Mutational analysis of a minibinder against a methionine--tRNA ligase

The site on this methionine--tRNA ligase, from the Patescibacteria group, posed a problem of mixed chemistry. Leucine and methionine side chains lay among lysines, carboxylates and exposed backbone, so a binder had to cover nonpolar surface while finding partners for the polar groups it shielded from water. All structures and binding outcomes described here were predicted, and none was measured.

Target sequence: MISYEDFKKVDLKTATIEKAEAVEGSEKLVRLEINVGSEKRQIVAGVIKNYPPETLTGKQIIIVANLEPKKLMGLESQGMLLAVDSPDGPILLTPDKKVEDGAIIK

Starting minibinder sequence: SERYDLLSEEEKKELAKELREVHDEFFKEYISVDSPEKIEKLYLKFAKVAKKFGFSEEELEEFREDLFNYFRVVNPDEPDYVKDVVYMLR

Predicted starting complex, target first:
């Protein structure tokens, strides 16, 4: 079990994918340029099996906004999107209705 | 990596083959890589192969970091992720 104080340490925000492209040399990774409201970021995500890059632009997603940046196959990733880890591959978590970028999630 | 560029084409093929064999053997025993402990075990097996092919400790440490970051966002239960693993060593 975790406390509510522990949960509050995780900064969940909405974002819109503005650009998506396959990562060179990877069978699974997509590089995403996302709008988190007051800023734009790059993240690297493993969703290509169910989401060819051309289908991603314009989609809203949920991210963990306060993860330490990490390098992944030569690219900096400034966060992590949330997806269901299904047997048929990842399924994105999205807002049920359109929302502003950078909206707080409780 | 510098070491990968020094390998012959035959050695590159054998490296990829042995890394795939590690994958195949690992997933006979484990259903998933759902913990840092399992990721470390898998890394150590891949690293043992890479050492046979002459990769340095520095190159292996970079590879370890890549592999840990990779499994944060990728499900490793499909064999085709092994191509990404080979690429991490390039």

The 90-residue binder met the target through its fourth and fifth helices and the loop between them. Each trial was compared with the parent sequence, meaning the best design up to that point, and mutations were carried forward only when they improved on it.

Trial 1 introduced V73G in the fourth helix, where Val73 formed a backbone-to-backbone hydrogen bond with target Gly46. Against the target, the variant was predicted to perform far worse than the parent sequence. No reliable binding pose emerged. Glycine retains the backbone groups for that bond, so the loss probably reflected a more flexible helix end or the missing nonpolar bulk.

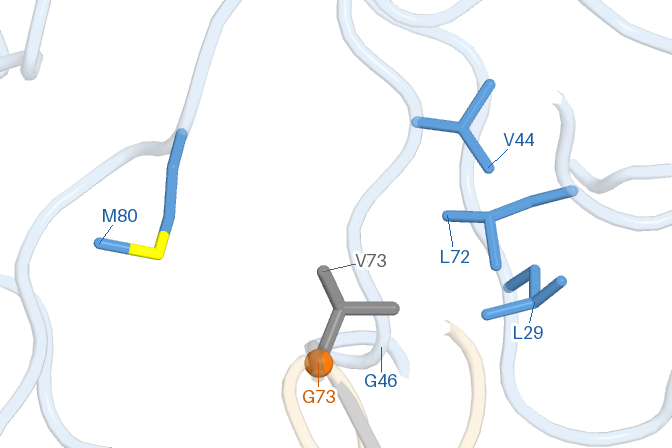
V73G, with the old side chain in gray, the new residue in orange, and target Leu29, Gly46 and Leu72 in blue. Each close-up shows one of several predicted models, with close polar atoms joined by dashes; a bond that most other predictions lack is treated as absent in the text.

Trial 2 made D84Q in the fifth helix. Asp84 hydrogen-bonded to target Ser26 and the Glu27 backbone, and lay against target Ser26 and Met73. With D84Q on the binder, predicted binding was sharply down. The complex could not be modelled with confidence, suggesting that a longer, neutral amide fitted this target loop less well than a short carboxylate.

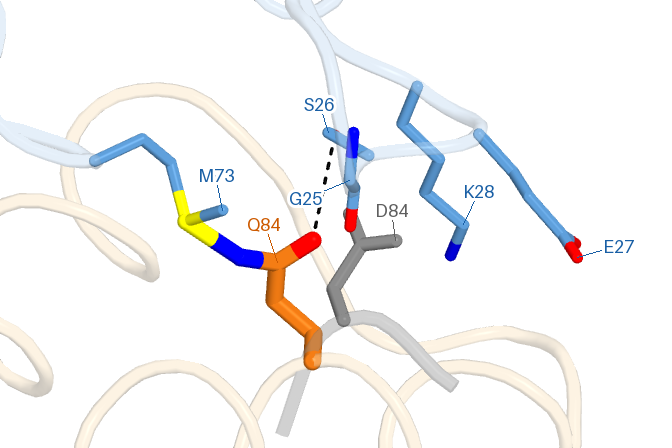
D84Q beside target Ser26, Glu27 and Met73.

Trial 3 tested D84A at the same contact with target Ser26 and Glu27. Introducing it was predicted to lower binding. The pose was again uncertain, although the penalty was smaller than for glutamine. Alanine lacks side-chain hydrogen bonds but may have been easier to accommodate.

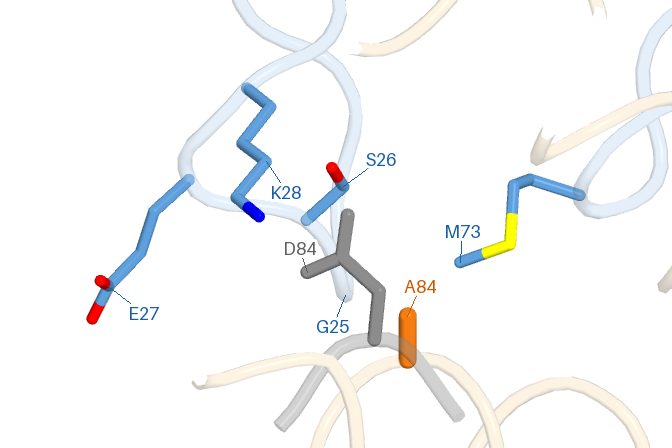
D84A beside target Ser26, Glu27 and Met73.

Trial 4 made F53Y in the third helix, where Phe53 had no consistent contact with the target. Given this mutation, binding was expected to improve, and F53Y entered the parent sequence. Tyr53 also stayed off the interface, and binder Asp66 lost its hydrogen bond to the target Met73 backbone. The contacts did not explain the gain.

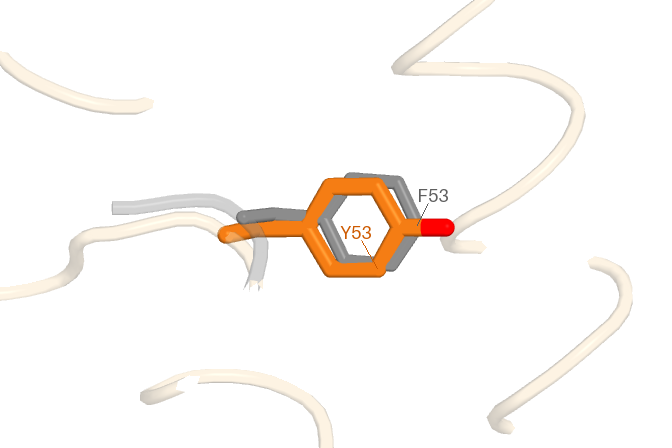
F53Y, with no target residue near enough to be drawn.

Trial 5 applied D77E to loop residue Asp77, which formed a salt bridge with target Lys49. With this change, the binder was predicted to bind more loosely. Glu77 lost the bridge and lay near target Asp85, where the two negative charges probably repelled each other.

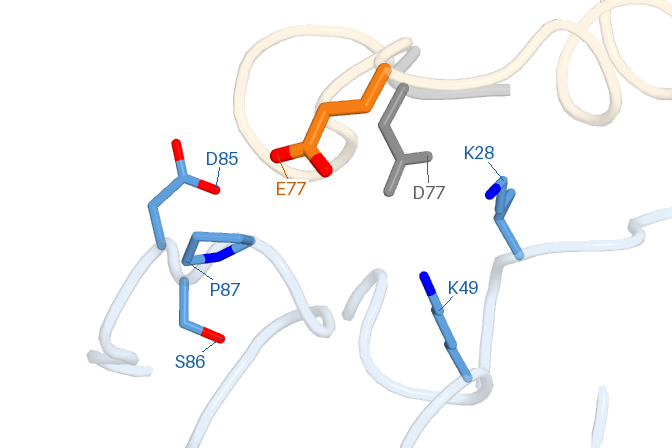
D77E near target Lys49 and Asp85.

Trial 6 combined N69H+Y70F. Binder Asn69 touched target Lys70 and Leu72 and hydrogen-bonded to the Lys71 backbone, while binder Tyr70 rested on target Leu29 and Met73. The variant performed far worse than the parent sequence in the prediction and had no well-defined pose. Loss of the amide, the hydroxyl or both could have been responsible.

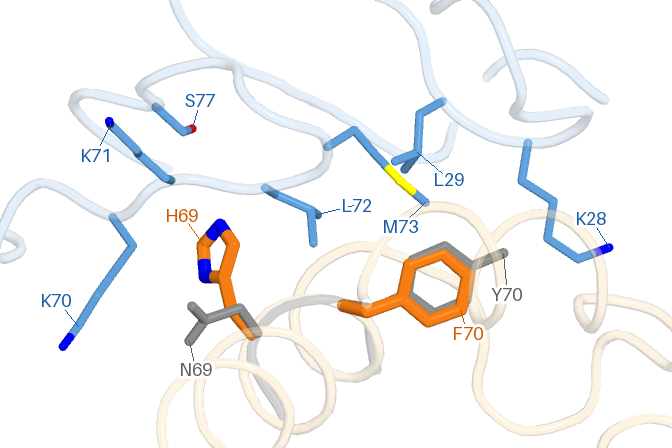
N69H+Y70F near target Leu29, Lys70, Lys71, Leu72 and Met73.

Trial 7 tested D84N+Y87F, changing the aspartate bonded to target Ser26 and Glu27 and the tyrosine lying against target Gly25 and Met73. With this pair on the binder, computed binding fell steeply, and no dependable placement was found. Both mutations largely preserved shape, which pointed to a role for the charge or hydrogen-bonding groups they altered.

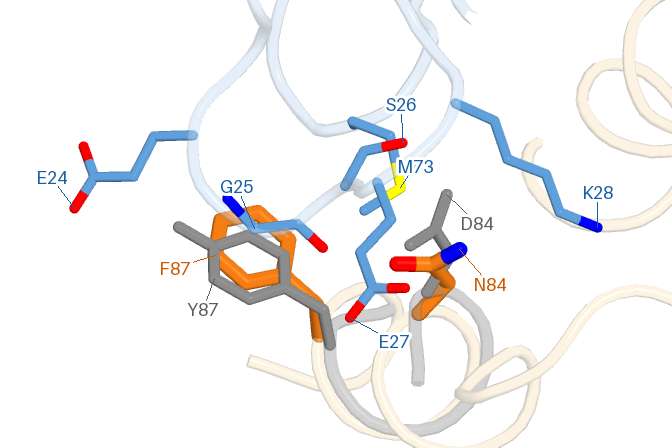
D84N+Y87F near target Gly25, Ser26, Glu27 and Met73.

Trial 8 made K83G+D84S, where Lys83 leaned on target Glu27 and Asp84 bonded to the same target loop. Introducing the pair was predicted to lower binding greatly. The binding geometry was unresolved. Serine may have been too short to replace the carboxylate, and glycine may have loosened the fifth helix.

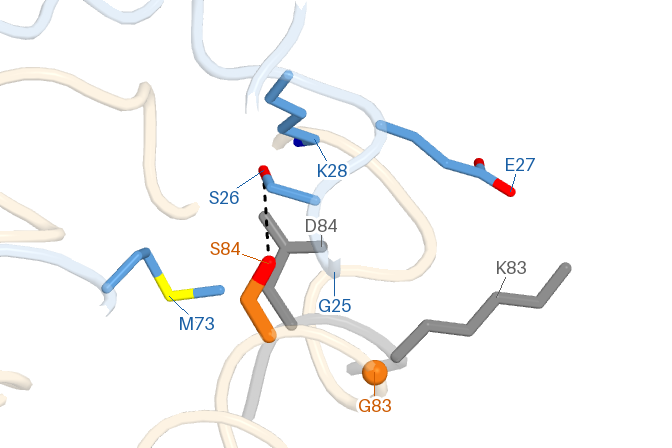
K83G+D84S beside target Ser26, Glu27 and Lys28.

Trial 9 made Y70M alone, replacing the ring that covered target Leu29 and Met73. Given this mutation, binding was expected to be greatly diminished. The binder found no convincing position, suggesting that a flexible hydrophobic chain could not stand in for the rigid, hydroxyl-bearing ring.

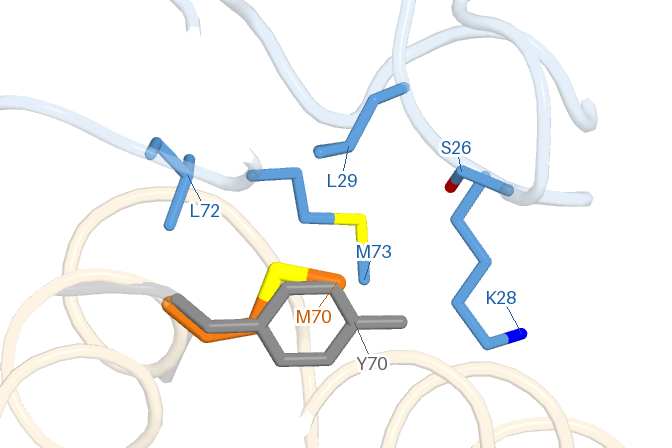
Y70M near target Leu29, Leu72 and Met73.

Trial 10 combined Y70R+D84N, altering the contact with target Leu29 and Met73 together with the hydrogen bonds to target Ser26 and Glu27. The resulting binder was predicted to bind far more loosely, with no trustworthy pose. A charge facing nonpolar surface and the loss of the carboxylate were both plausible causes.

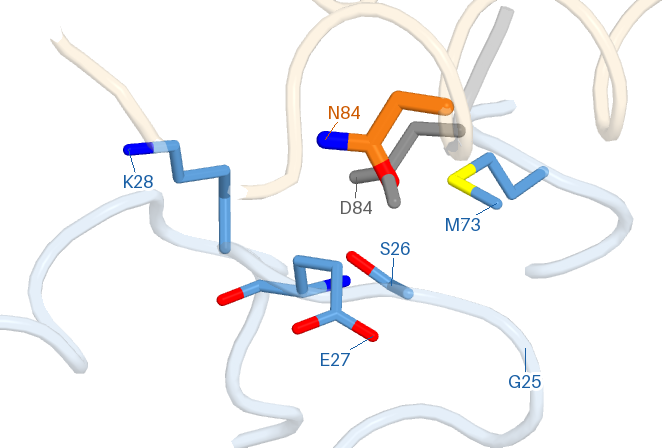
D84N, with the variant laid onto the earlier design's pose, beside target Ser26, Glu27 and Met73.

Trial 11 made P76S+D77K in the loop. Pro76 had no persistent target contact, and Asp77 paired with target Lys49. Against the target, the variant was predicted to perform far better, and it became the parent sequence, with F53Y retained. Ser76 hydrogen-bonded to target Asp85 through both backbone and side chain. Lys77 formed a salt bridge with that aspartate, bonded to its backbone and touched target Pro87.

Elsewhere, binder Asp66 and Val73 regained their bonds to the target backbone, and binder Tyr70 shifted from target Met73 to Leu72. Binder Asp80 lost its salt bridge with target Lys28, and binder Asp84 its contact with target Met73. Replacing proline frees a backbone NH, and reversing the charge suits an acidic neighbor, so either mutation could have contributed.

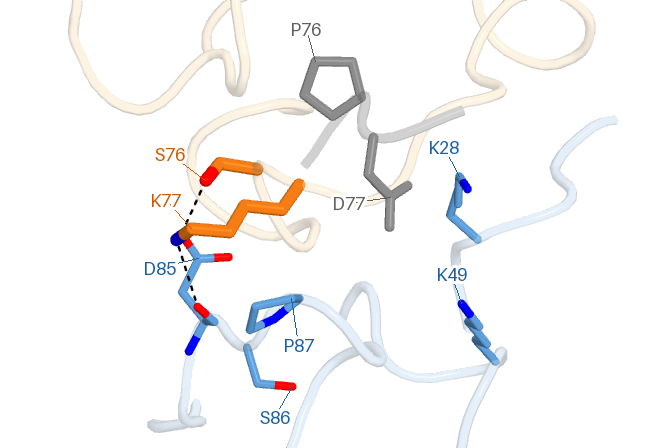
P76S+D77K near target Lys49, Asp85 and Pro87.

Trial 12 used K77G to remove the side chain that reached target Asp85 and Pro87. With K77G on the binder, predicted binding was about level with the parent sequence, which was kept. Gly77 only grazed target Asp85, while binder Asn75 gained contact with target Pro90. The lysine thus appeared dispensable, and the preceding gain may have owed more to P76S or to removal of the negative charge.

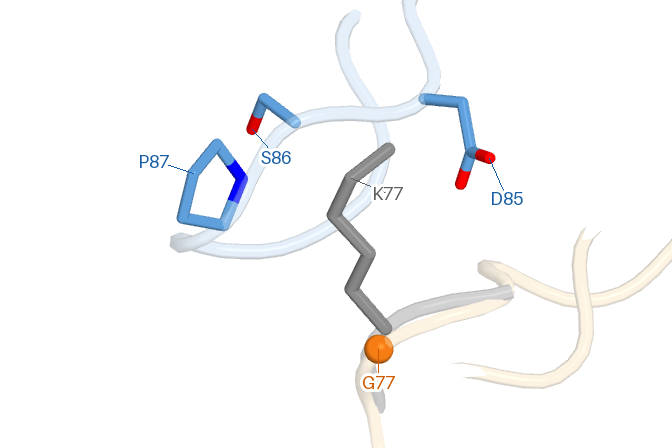
K77G beside target Asp85, Ser86 and Pro87.

Trial 13 tested Y87R+M88F. Tyr87 lay across target Glu24, Gly25 and Met73, and binder Met88 touched the same methionine. Introducing the pair was predicted to lower binding substantially. Both new residues still reached target Met73, and Arg87 bonded to the target Glu24 backbone. Although other contacts formed, binder Asp66 lost its hydrogen bond and binder Tyr70 left target Leu72, suggesting that the fourth helix was less well seated.

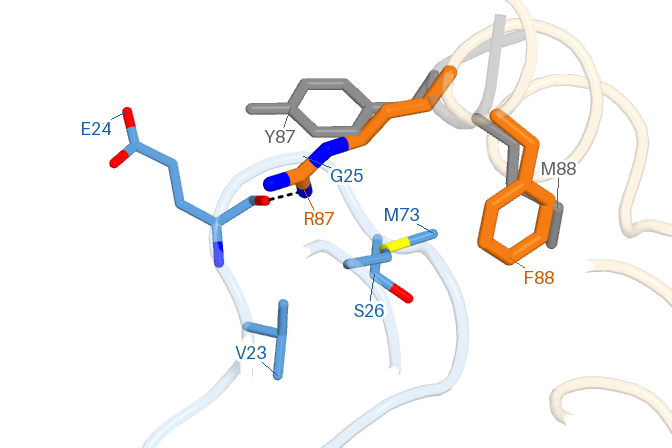
Y87R+M88F near target Glu24, Gly25 and Met73.

Trial 14 combined R72E+S76L. Binder Arg72 sat near the like charge of target Lys70, and binder Ser76 hydrogen-bonded to target Asp85. Given these mutations, binding was expected to be essentially unaltered, and neither was kept. Glu72 formed a salt bridge with target Lys70, while Leu76 rested against target Asp85 and preserved the backbone bond. Either the serine hydroxyl mattered little or the new bridge offset its loss.

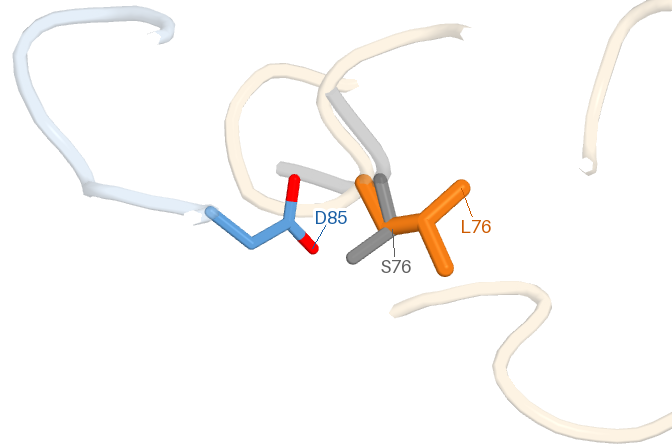
S76L beside target Asp85.

Trial 15 made D80S at a loop residue whose backbone hydrogen-bonded to target Lys28. Once serine was in place, the binder was predicted to hold the target more loosely. Ser80 made only glancing contact with target Glu27 and Lys28, and binder Tyr81 lost its hold on that lysine. The aspartate may have helped organize the loop around the positive charge.

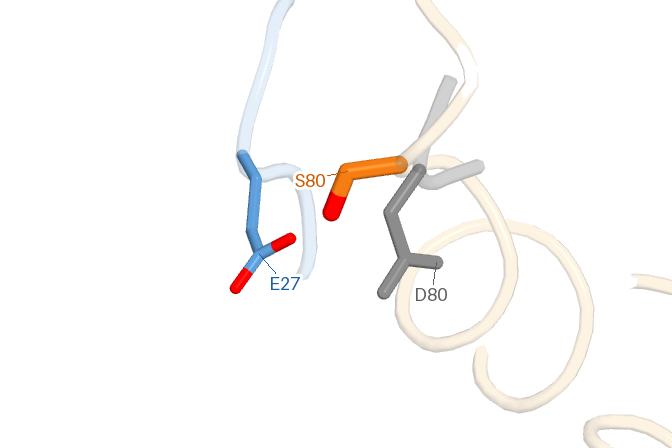
D80S beside target Glu27.

Trial 16 tested N69T+N75W. Binder Asn69 touched target Lys70 and bonded to the Lys71 backbone, while binder Asn75 bonded to target Asp85 and the Ser86 backbone and touched Gly89. The variant was predicted to perform worse than the parent sequence. Thr69 lay against target Lys70 and Leu72, and Trp75 against target Lys49, Gly89 and Pro90. This packing apparently did not repay the lost hydrogen bonds of both asparagines and of the binder Glu78 backbone.

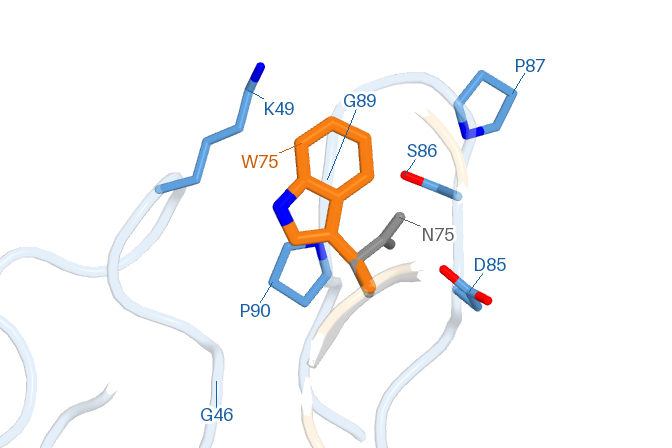
N75W near target Lys49, Asp85, Gly89 and Pro90.

Trial 17 made Y70M+Y81A. Both tyrosines contacted target Lys28, and Tyr70 also covered target Leu29 and Leu72. With these mutations on the binder, modelled binding was far down. Met70 touched target Leu29 and Met73, Ala81 scarcely reached target Lys28, and binder Glu78 and Asp80 lost their backbone bonds to that lysine. The rings probably helped position it, although Y70M alone had already been costly in an earlier parent sequence.

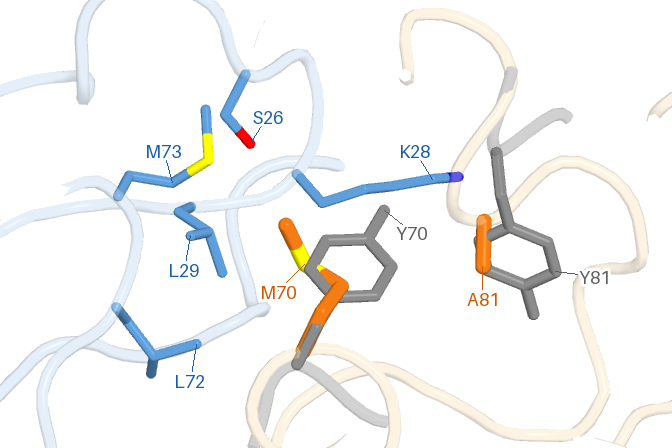
Y70M+Y81A near target Lys28, Leu29, Leu72 and Met73.

Trial 18 combined V74A+E78D. Val74 rested against target Lys28, while binder Glu78 held that lysine through a salt bridge and a backbone hydrogen bond and touched target Lys49. Introducing the pair was predicted to lower binding severely. Asp78 kept both bonds and added a salt bridge to target Lys49, but Ala74 and binder Tyr81 lost contact with target Lys28. Lost nonpolar packing was a likely cause, though neither mutation was tested alone.

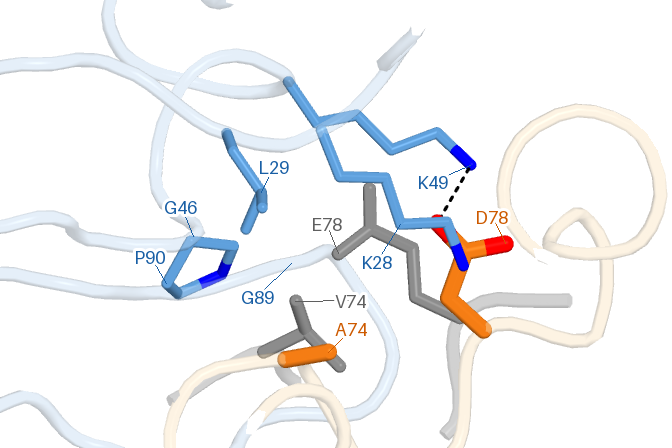
V74A+E78D near target Lys28, Leu29 and Lys49.

Trial 19 tested N69D+V73Y, at residues bonded to the target backbone at Lys71 and Gly46, respectively. With both in place, the binder was predicted to bind much more loosely. Asp69 formed a salt bridge with target Lys70, and Tyr73 reached target Lys70, Leu72 and Met80. Both original hydrogen bonds disappeared, as did that of binder Asp66. The large ring may have displaced the helix, and aspartate cannot donate a side-chain hydrogen bond as asparagine does.

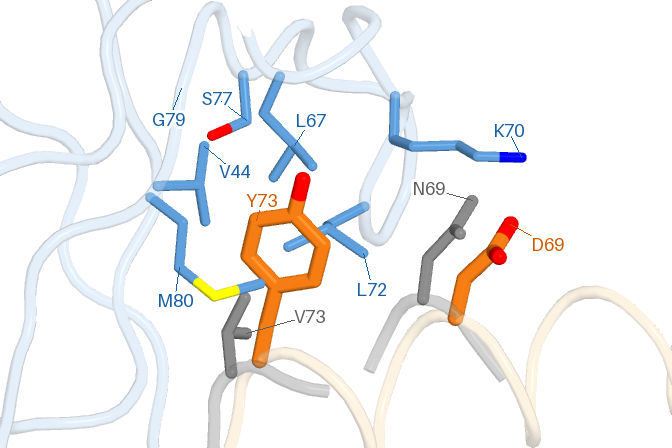
N69D+V73Y near target Lys70, Leu72 and Met80.

The best design overall came from trial 11 and carried F53Y+P76S+D77K. It was predicted to bind far better than the starting design, and its interface was modelled with confidence.

Final sequence: SERYDLLSEEEKKELAKELREVHDEFFKEYISVDSPEKIEKLYLKFAKVAKKYGFSEEELEEFREDLFNYFRVVNSKEPDYVKDVVYMLR

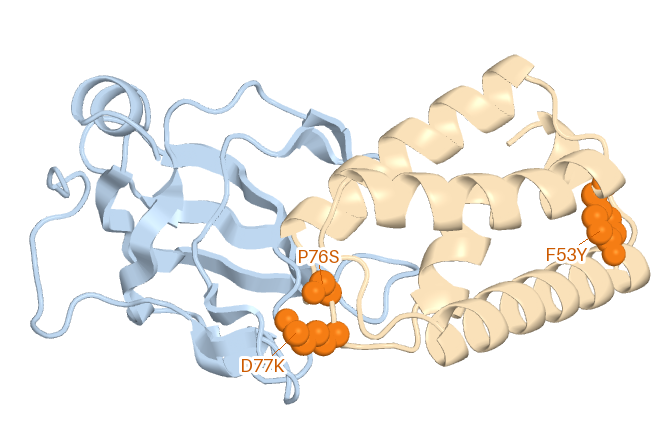
The final complex, with the target in pale blue, the binder in pale orange and the side chains of F53Y+P76S+D77K as orange spheres.

The predictions favored a binder that hydrogen-bonded to the target's exposed backbone and packed closely around it. In the fourth helix, this meant Asp66 and Asn69 as polar partners, an aromatic Tyr70 over target Leu29 and Leu72, and a compact Val73 beside target Gly46. In the fifth helix, it meant the short carboxylate of Asp84 at target Ser26 and Glu27, with binder Tyr87 and Met88 covering target Met73. Binder Val74, Glu78, Asp80 and Tyr81 surrounded target Lys28 with nonpolar surface and oxygen atoms. Several of these preferences rested only on paired mutations, and Asp66 was never varied.

Opposite target Asp85, the predictions favored a hydrogen-bonding Asn75 in the binder loop, a free backbone NH at position 76 and a non-acidic residue at 77. Tyrosine was preferred at binder position 53, for no evident interfacial reason. The changes to avoid were replacing binder Asp84 or Tyr70, placing glycine in the contact helices, trimming the side chains around target Lys28, and giving up hydrogen bonds to the target backbone in exchange for bulk or an extra salt bridge.